# Fitting a helical minibinder to a DUF559 protein

The target is a DUF559 domain-containing protein from Pseudomonadota. Its binding site runs along an exposed helix, around the turn that follows, and onto a proline-containing tail at the C-terminus.

Target sequence: MGEVIVCELAMFSMGPKMDRQHFIRHLRSEMTEAERRLWYHLRDRRLHGFKFRRQEPIQRFVVDFLCVERRVIVELDGGQHNQAVDAERTAILEAAGYFVLRFWNDEVLHQTDIVLMRILSTLRAQPDFPL

Starting binder, 66 residues: QLTEEEKRKRKRLKKLYKRFNEVAPKAQAVIAEVAAKGGATKKEYNELRSYKKEFAQLREELLQLQ

Predicted structure:
């Protein structure tokens, strides 16, 4: 069933009810701006040779970015998140064997170089995993 | 040509990778059960906390050898 994760989609930003489906589509479009910015720098091993995948399914979650070699997840947040829900998601992903980084969309869009430096520093501090 | 020290490190690395790969499916099984029933019992919550700590320890040991 997977209802435990239902709050990922509907927690924030209360638009009109009749526009919820359109609002979700707009959220995904706006979220992809920060995702597109970061992906441009991560794709094709552009960040010092590390391989990233985007929108990667890990069990019942879909994570924004995954570095397979270091088992590092990078998550982007829109700023209207419940911190307890984010902590639970992070704890589950960590219990599955991953290291989780979170950035605000504004950080990615306005401080891209700093975000990339923090990601790279984290990758270098994690061990290498075969495959 | 590998030194004896490098051979010992590689052998120990293989053991740590094997342990990581043995623990991961067990952790995933508990996570899947918790997700399917929409919540964790106290026992399952403690198991997940234990897996998080075990992976953190495995990462630390791997870093020290790499």
């Amino acid at each position: 069933m997977g209802e435990v994760i239902v709050c990922e989609l509907a927690m924030f930003s209360m638009g009109p009810k009749m526009d919820r489906q359109h609002f979700i589509r707009h959220l995904r479009s706006e979220m992809t701006e920060a995702e597109r910015r970061l992906w441009y720098h991560l794709r094709d091993r552009r960040l010092h040779g590390f391989k990233f995948r985007r929108q990667e399914p890990i069990q019942r979650f879909v994570v924004d970015f995954l570095c397979v070699e270091r088992r590092v997840i990078v998550e982007l947040d829109g700023g209207q998140h419940n911190q307890a829900v984010d902590a639970e998601r992070t704890a589950i992903l960590e219990a599955a064997g991953y290291f989780v980084l979170r950035f605000w969309n504004d950080e990615v869009l306005h401080q891209t170089d700093i975000v990339l430096m923090r990601i790279l520093s984290t990758l270098r501090a994690q061990p290498d995993f075969p495959l | 040509q590998l030194t004896e020290e490098e051979k010992r490190k590689r052998k120990r690395l293989k053991k740590l990778y094997k342990r990581f790969n043995e623990v991961a499916p067990k952790a995933q099984a508990v996570i899947a059960e918790v997700a399917a029933k929409g919540g964790a019992t106290k026992k399952e919550y403690n198991e997940l906390r234990s897996y998080k700590k075990e992976f953190a320890q495995l990462r630390e040991e791997l870093l020290q050898l790499q």

Every structure and outcome here is computed, so a change in binding is a prediction rather than a measurement.

The binder lays two helices across the site. On the first, Ile31 rests against the target's Ile92, Ala95 and Ala96, while Phe20 reaches the target's Gly97 at the turn. On the second, Phe55 covers that turn, and Arg59, Leu62 and Leu63 meet the tail. Each trial makes one or more substitutions in the baseline, the best design so far, and only a variant that ranks higher replaces it.

## The turn and the end of the target helix

Trial 1 combines N21G, I31A and R59E, and predicted affinity is lower. In the baseline, binder Arg59 hydrogen-bonds to the target's Gln126 and to the backbone of its Arg70, Arg71 and Gly97. Glutamate cannot donate such bonds. On the binder's first helix, Ala31 offers less nonpolar surface and Gly21 may loosen the fold. The variant has no reliable pose, so these explanations are inferences.

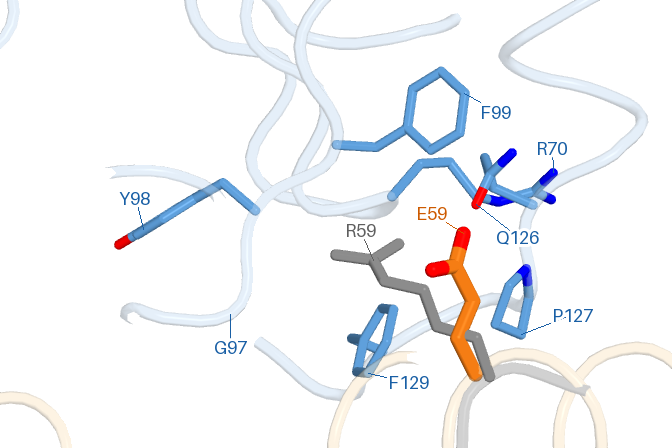
R59E overlaid on the baseline pose near target Arg70, Gly97 and Gln126, with the old side chain gray, the new one orange and target residues blue. Throughout, dashed lines are the polar contacts of just the one model drawn; some don't hold up in repeat predictions, and the text doesn't count them.

Trial 2, with F20N, A35N and R59L, also ranks lower. Binder Phe20 normally sits against the target's Arg71, Gly97 and Phe129, a surface that a small polar asparagine probably covers poorly. Leucine gives up the side-chain hydrogen bonds of binder Arg59, while binder Ala35 only grazes target Arg60 to begin with. The new contacts are uncertain, and no single substitution can be blamed.

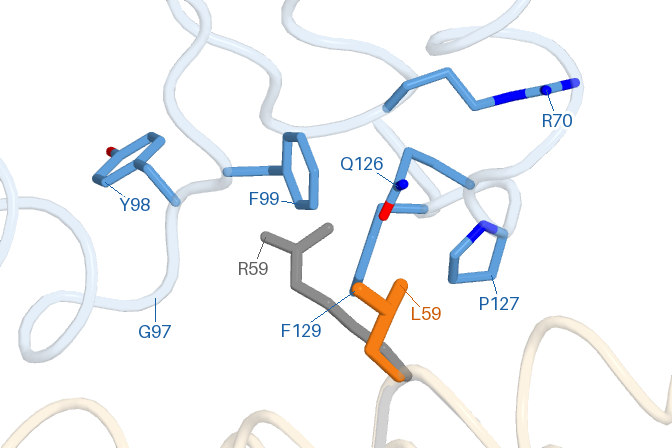
R59L overlaid on the baseline pose beside target Gly97, Gln126 and Pro127.

In trial 3, A27S alone is predicted to improve binding greatly, and it becomes the baseline. Ala27, on the binder's first helix, only brushes target Ala95. Serine packs against that residue and hydrogen-bonds to its backbone. Carbonyls near the end of a helix often have bonding capacity to spare, which may explain why a small hydroxyl suits this spot. Elsewhere, binder Tyr45 gains contact with target Glu88 and Ala91, and binder Leu48 with the same alanine, while binder Arg59 loses its bond to target Arg71.

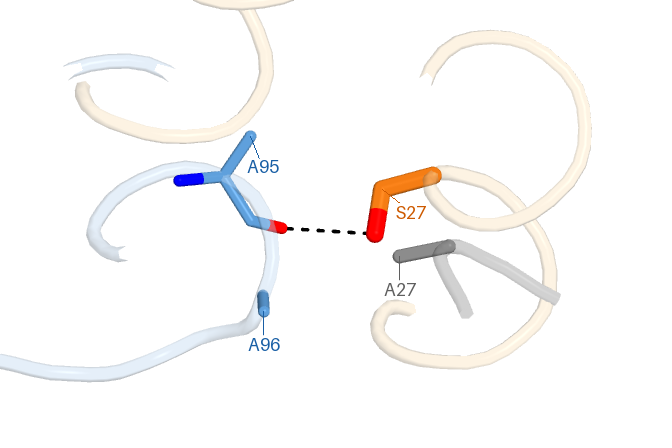
A27S beside target Ala95 and Ala96.

## Aromatic and polar contacts across the site

Trial 4 adds F20H, Y45D and F55M to the A27S baseline and ranks far lower. Binder Phe20 and Phe55 both cover target Gly97, whose lack of a side chain lets a flat ring approach closely. Histidine is more polar and methionine more flexible, while binder Asp45 would bring a negative charge near target Glu88. Any of these could matter, but no dependable pose shows which.

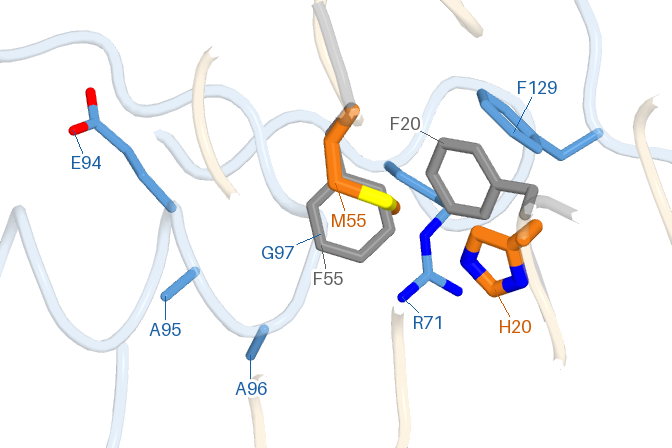
F20H and F55M overlaid on the baseline pose around target Arg71, Ala95, Gly97 and Phe129.

With Y17I, Y45A and L63F, the trial 5 variant is predicted to bind more weakly. Binder Ile17 still touches target Pro130, but loses the tyrosine's packing on target Phe129 and its hydrogen bond to the backbone of target Asp128. Binder Ala45 no longer reaches the target helix. Binder Phe63 meets the same target residues as the leucine did, so its ring finds no new partner. A new bond from binder Asn21 to target Arg71 apparently does not make up the difference.

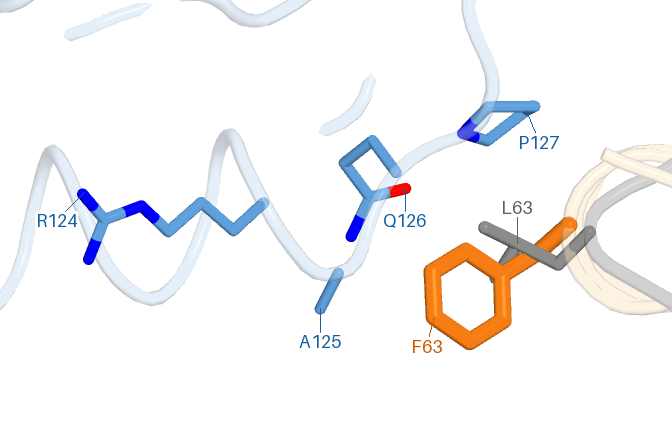
L63F against target Ala125, Gln126 and Pro127.

Trial 6 brings together Q28Y, R59S and Q66H, and predicted affinity is much lower. Serine is probably too short to bridge target Gly97 and Gln126 as binder Arg59 does. The binder's last residue, Gln66, normally bonds to the backbone of target Asp128, a geometry histidine may not match, and binder Tyr28 adds bulk near target Gln59. How this variant sits is unresolved.

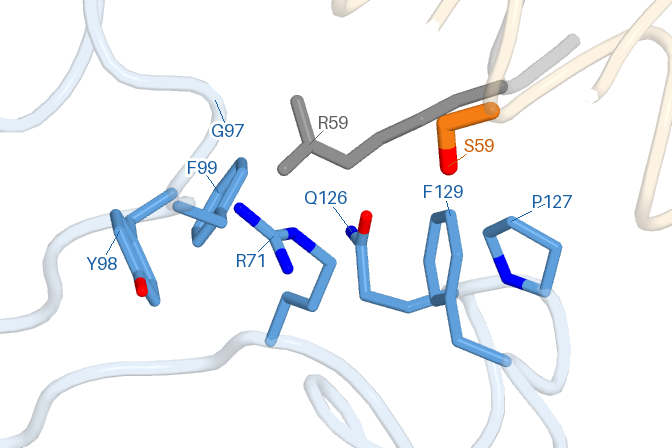
R59S overlaid on the baseline pose near target Gly97, Gln126 and Pro127.

Q28A on its own, in trial 7, ranks far lower. Binder Gln28 makes only glancing contact with target Gln59 and Ala96, and alanine still skims the former, so the local change does little to explain the result. The whole binder shifts, however: its Tyr45 and Leu48 lose their contacts around target Glu88 and Ala91, and its Val34 meets target Leu9.

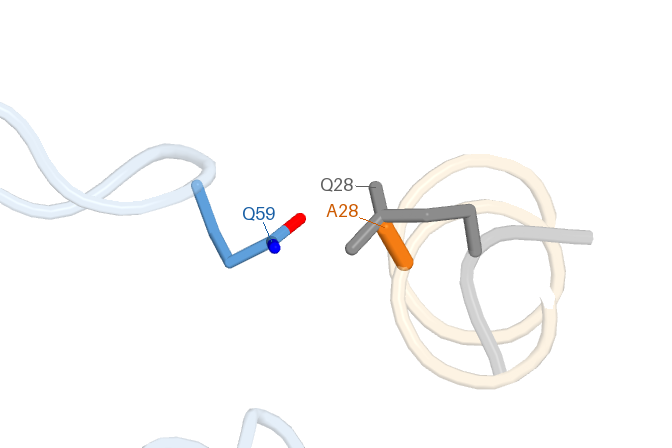
Q28A near target Gln59, with the old binder overlaid on the new pose.

Trial 8 isolates Y17I, which is predicted to impair binding severely. No trustworthy pose emerges, but isoleucine lacks the ring and hydroxyl that suit binder Tyr17 to the target's tail, from Asp128 to Pro130. The penalty is milder in trial 5, where Y45A and L63F accompany the same substitution. The contacts do not explain that difference.

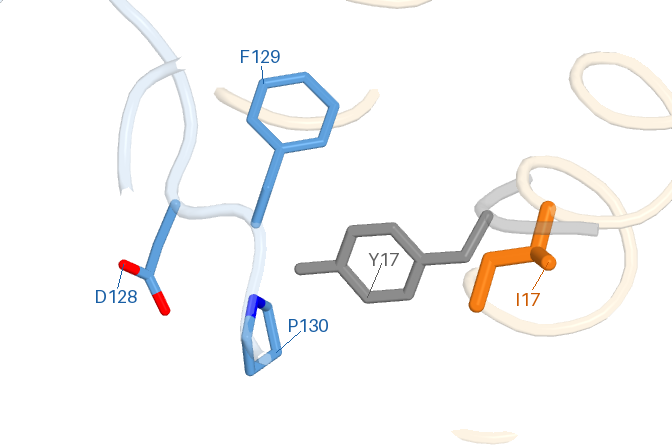
Y17I overlaid on the baseline pose beside target Asp128, Phe129 and Pro130.

## Along the face of the target helix

For trial 9, A24Q, Y45F and Q66Y give a much lower predicted affinity. Binder Ala24 has no consistent target contact, though a longer glutamine could crowd the interface. Binder Phe45 keeps the ring that lies against target Glu88 and Ala91 but drops the hydroxyl, and binder Tyr66 replaces the amide at target Asp128 with a bulky ring. Without a settled pose, these effects cannot be separated.

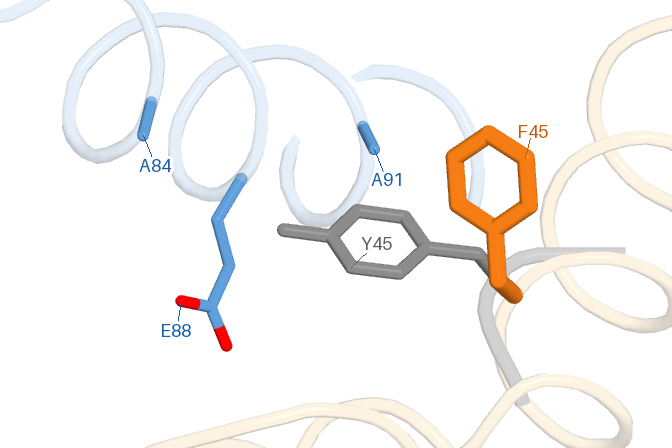
Y45F overlaid on the baseline pose near target Ala84, Glu88 and Ala91.

Trial 10 makes I31L, Y51W and L62V, and the variant ranks far lower. In the baseline, binder Ile31 and Tyr51 both touch target Ala95, while binder Leu62 lies on target Pro127 and Phe129. Each substitution keeps the broad chemical class but changes branching or size. The variant cannot be placed with confidence, though the result suggests that shape matters as well as hydrophobicity.

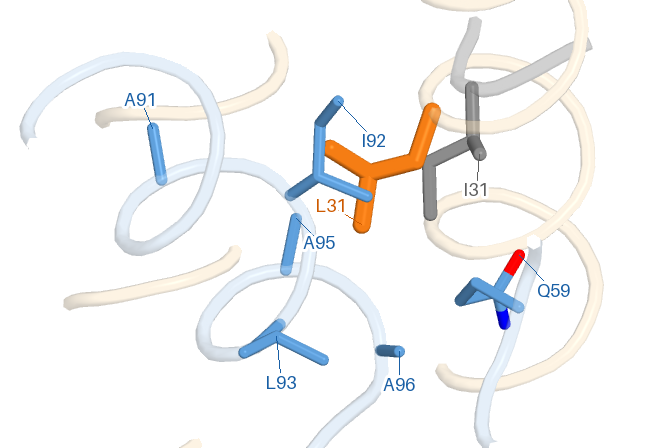
I31L overlaid on the baseline pose among target Gln59, Ile92, Ala95 and Ala96.

The trial 11 variant carries A40I, L48S and F55M and is predicted to bind much more weakly. Ala40, in the binder's connecting loop, hydrogen-bonds through its backbone to target Glu88, and a branched isoleucine might reshape that loop. Serine would thin the nonpolar cover that binder Leu48 gives target Ala91 and Ala95, and methionine removes the ring of binder Phe55. No reliable structure is available to check these ideas.

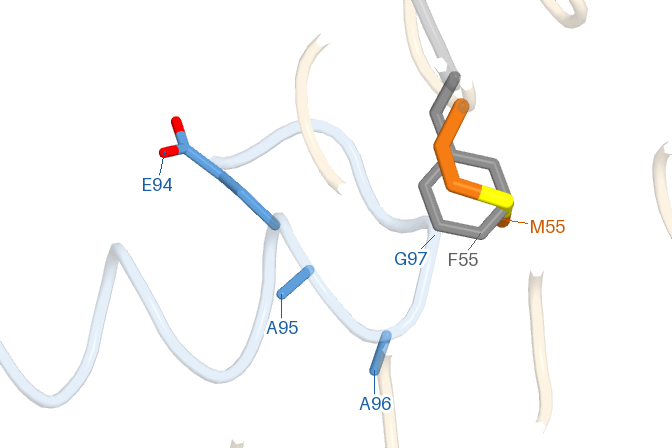
F55M overlaid on the baseline pose beside target Ala95, Ala96 and Gly97.

F20G, I31L and A40N, in trial 12, are predicted to impair binding sharply. Glycine removes the whole side chain that binder Phe20 sets against target Arg71, Gly97 and Phe129, and it is a poor helix former. That is a plausible cause, but the pose is uncertain, and the other substitutions may disturb the fit at target Ile92 and Glu88.

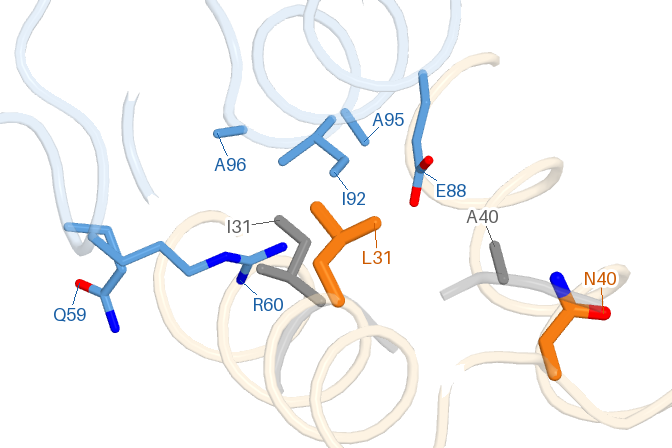
I31L and A40N with target Gln59, Glu88, Ile92 and Ala95.

Trial 13 tests I31A alone, and predicted affinity is far lower. Binder Ile31 spans the target's Gln59, Ile92, Ala95 and Ala96, of which alanine keeps only Ile92. The binder shifts, so that its Gln28 engages target Gln59 and Ala96 while its Tyr45 and Leu48 leave target Ala91. Shrinking this side chain with its neighbors unchanged probably leaves the helix face underpacked.

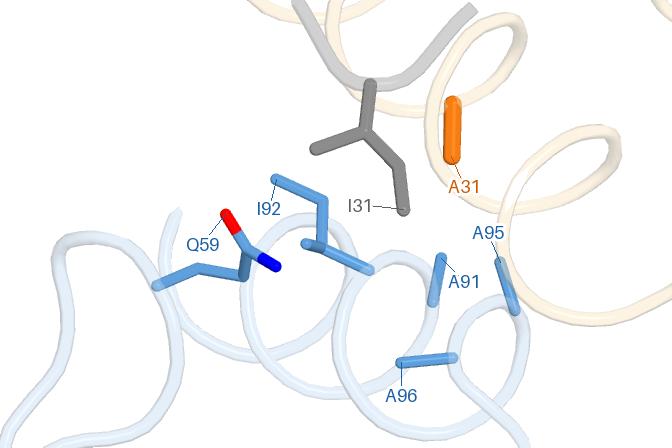
I31A facing target Gln59, Ile92, Ala95 and Ala96.

Trial 14 combines Q28A, I31A and A32L, ranks higher, and becomes the baseline, with A27S retained. Binder Ala32 has no lasting target contact, but leucine there reaches target Ile92 alongside binder Ala31. Binder Ala28 now packs against target Ala96, binder Ala35 meets target Glu88, and binder Asn21 hydrogen-bonds to target Arg71.

Q28A and I31A each rank far lower alone. Together, the alanines may let the helices nestle while leucine replaces lost bulk, although no variant isolates A32L. Binder Tyr45 and Leu48 lose the same contacts as in trials 7 and 13, so that loss alone cannot explain those earlier results.

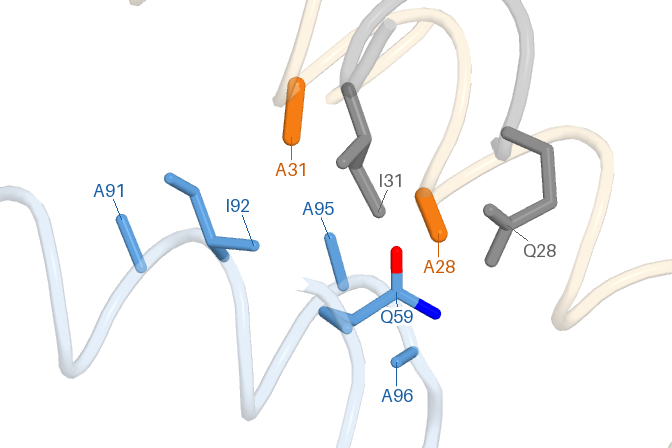
I31A and Q28A beside target Gln59, Ile92 and Ala96.

## The target's tail

In trial 15, L62W leaves predicted affinity about the same, so the baseline keeps its leucine. Binder Leu62 touches target Pro127 and Phe129, whereas tryptophan spreads across the target from Ala125 to Asp128 and hydrogen-bonds to that aspartate. Binder Tyr17 also gains contact there. However, binder Leu63 and Gln66 lose target Pro127, and binder Phe20 loses target Arg71. The gains and losses appear to cancel.

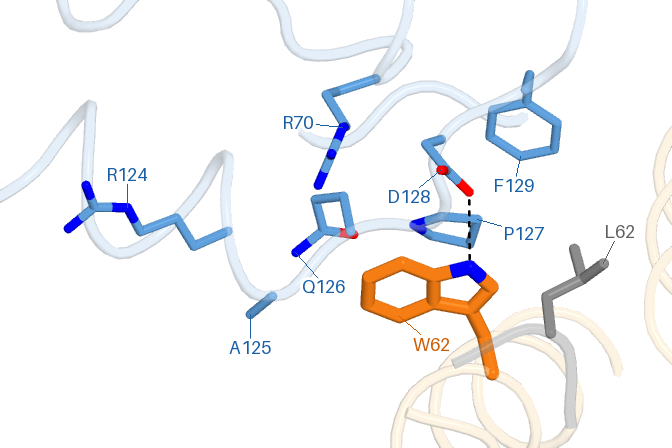
L62W against target Ala125, Gln126, Pro127 and Asp128.

## The contact face of the binder's first helix

Trial 16 introduces F20V, N21Y and A35I and ranks far lower. Valine lacks the reach of binder Phe20, and tyrosine is unlikely to reproduce the bond from binder Asn21 to target Arg71. Binder Ala35 now sits against target Glu88, where isoleucine may be too bulky. With no clear pose, each remains only a possible cause.

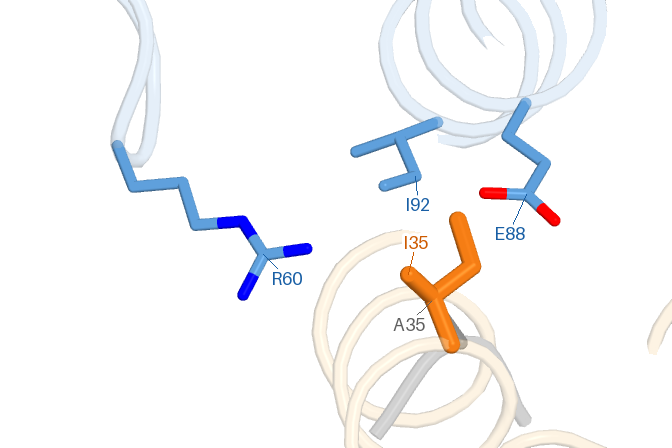
A35I near target Arg60, Glu88 and Ile92.

With Y17T, A24L and A31S, the trial 17 variant is predicted to bind far more weakly. Threonine has a hydroxyl but is probably too short to reach target Asp128 as binder Tyr17 does. Binder Leu24 could crowd target Ala95 and Ala96, which the alanine only skims, and binder Ser31 would put a polar group against target Ile92. The variant's own contacts cannot be established.

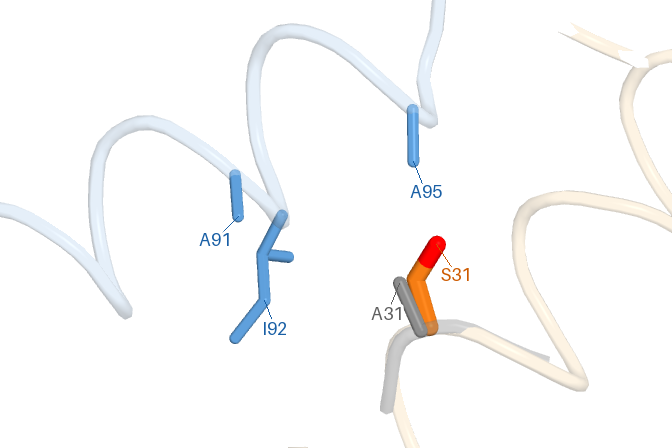
A31S overlaid on the baseline pose near target Ala91, Ile92 and Ala95.

## The interface as a whole

The best design is the trial 14 variant, which carries A27S, Q28A, I31A and A32L. It ranks far higher than the start, and its interface is predicted with confidence.

Final sequence: QLTEEEKRKRKRLKKLYKRFNEVAPKSAAVALEVAAKGGATKKEYNELRSYKKEFAQLREELLQLQ

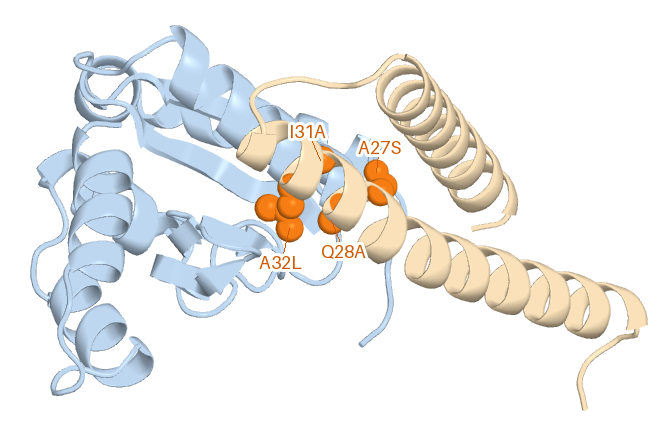
The final complex, with the target pale blue, the binder pale orange and side chains that differ from the start shown as orange spheres.

Along the target helix, the predictions favor a small hydrogen-bond donor at binder position 27, where serine meets the backbone of target Ala95. Beside it, they favor binder Ala28, Ala31 and Leu32 as a set, covering target Ala96 and Ile92, with a compact Ala35 on the binder's next turn.

At the target's turn and tail, they favor a tyrosine at binder position 17, which combines ring packing with a backbone hydrogen bond. They also favor keeping the binder's aromatic Phe20 and Phe55 and its long donor Arg59, although that evidence comes only from combined substitutions. The binder's Asn21 and Gln66 add polar contacts, and its Leu62 and Leu63 cover target Pro127, with tryptophan tolerated in place of Leu62.

The predictions argue against stripping rings from the Gly97 region of the target, shortening the side chains that reach its backbone, or trimming binder Gln28 or Ile31 in isolation. On this surface, neighboring positions are best judged together.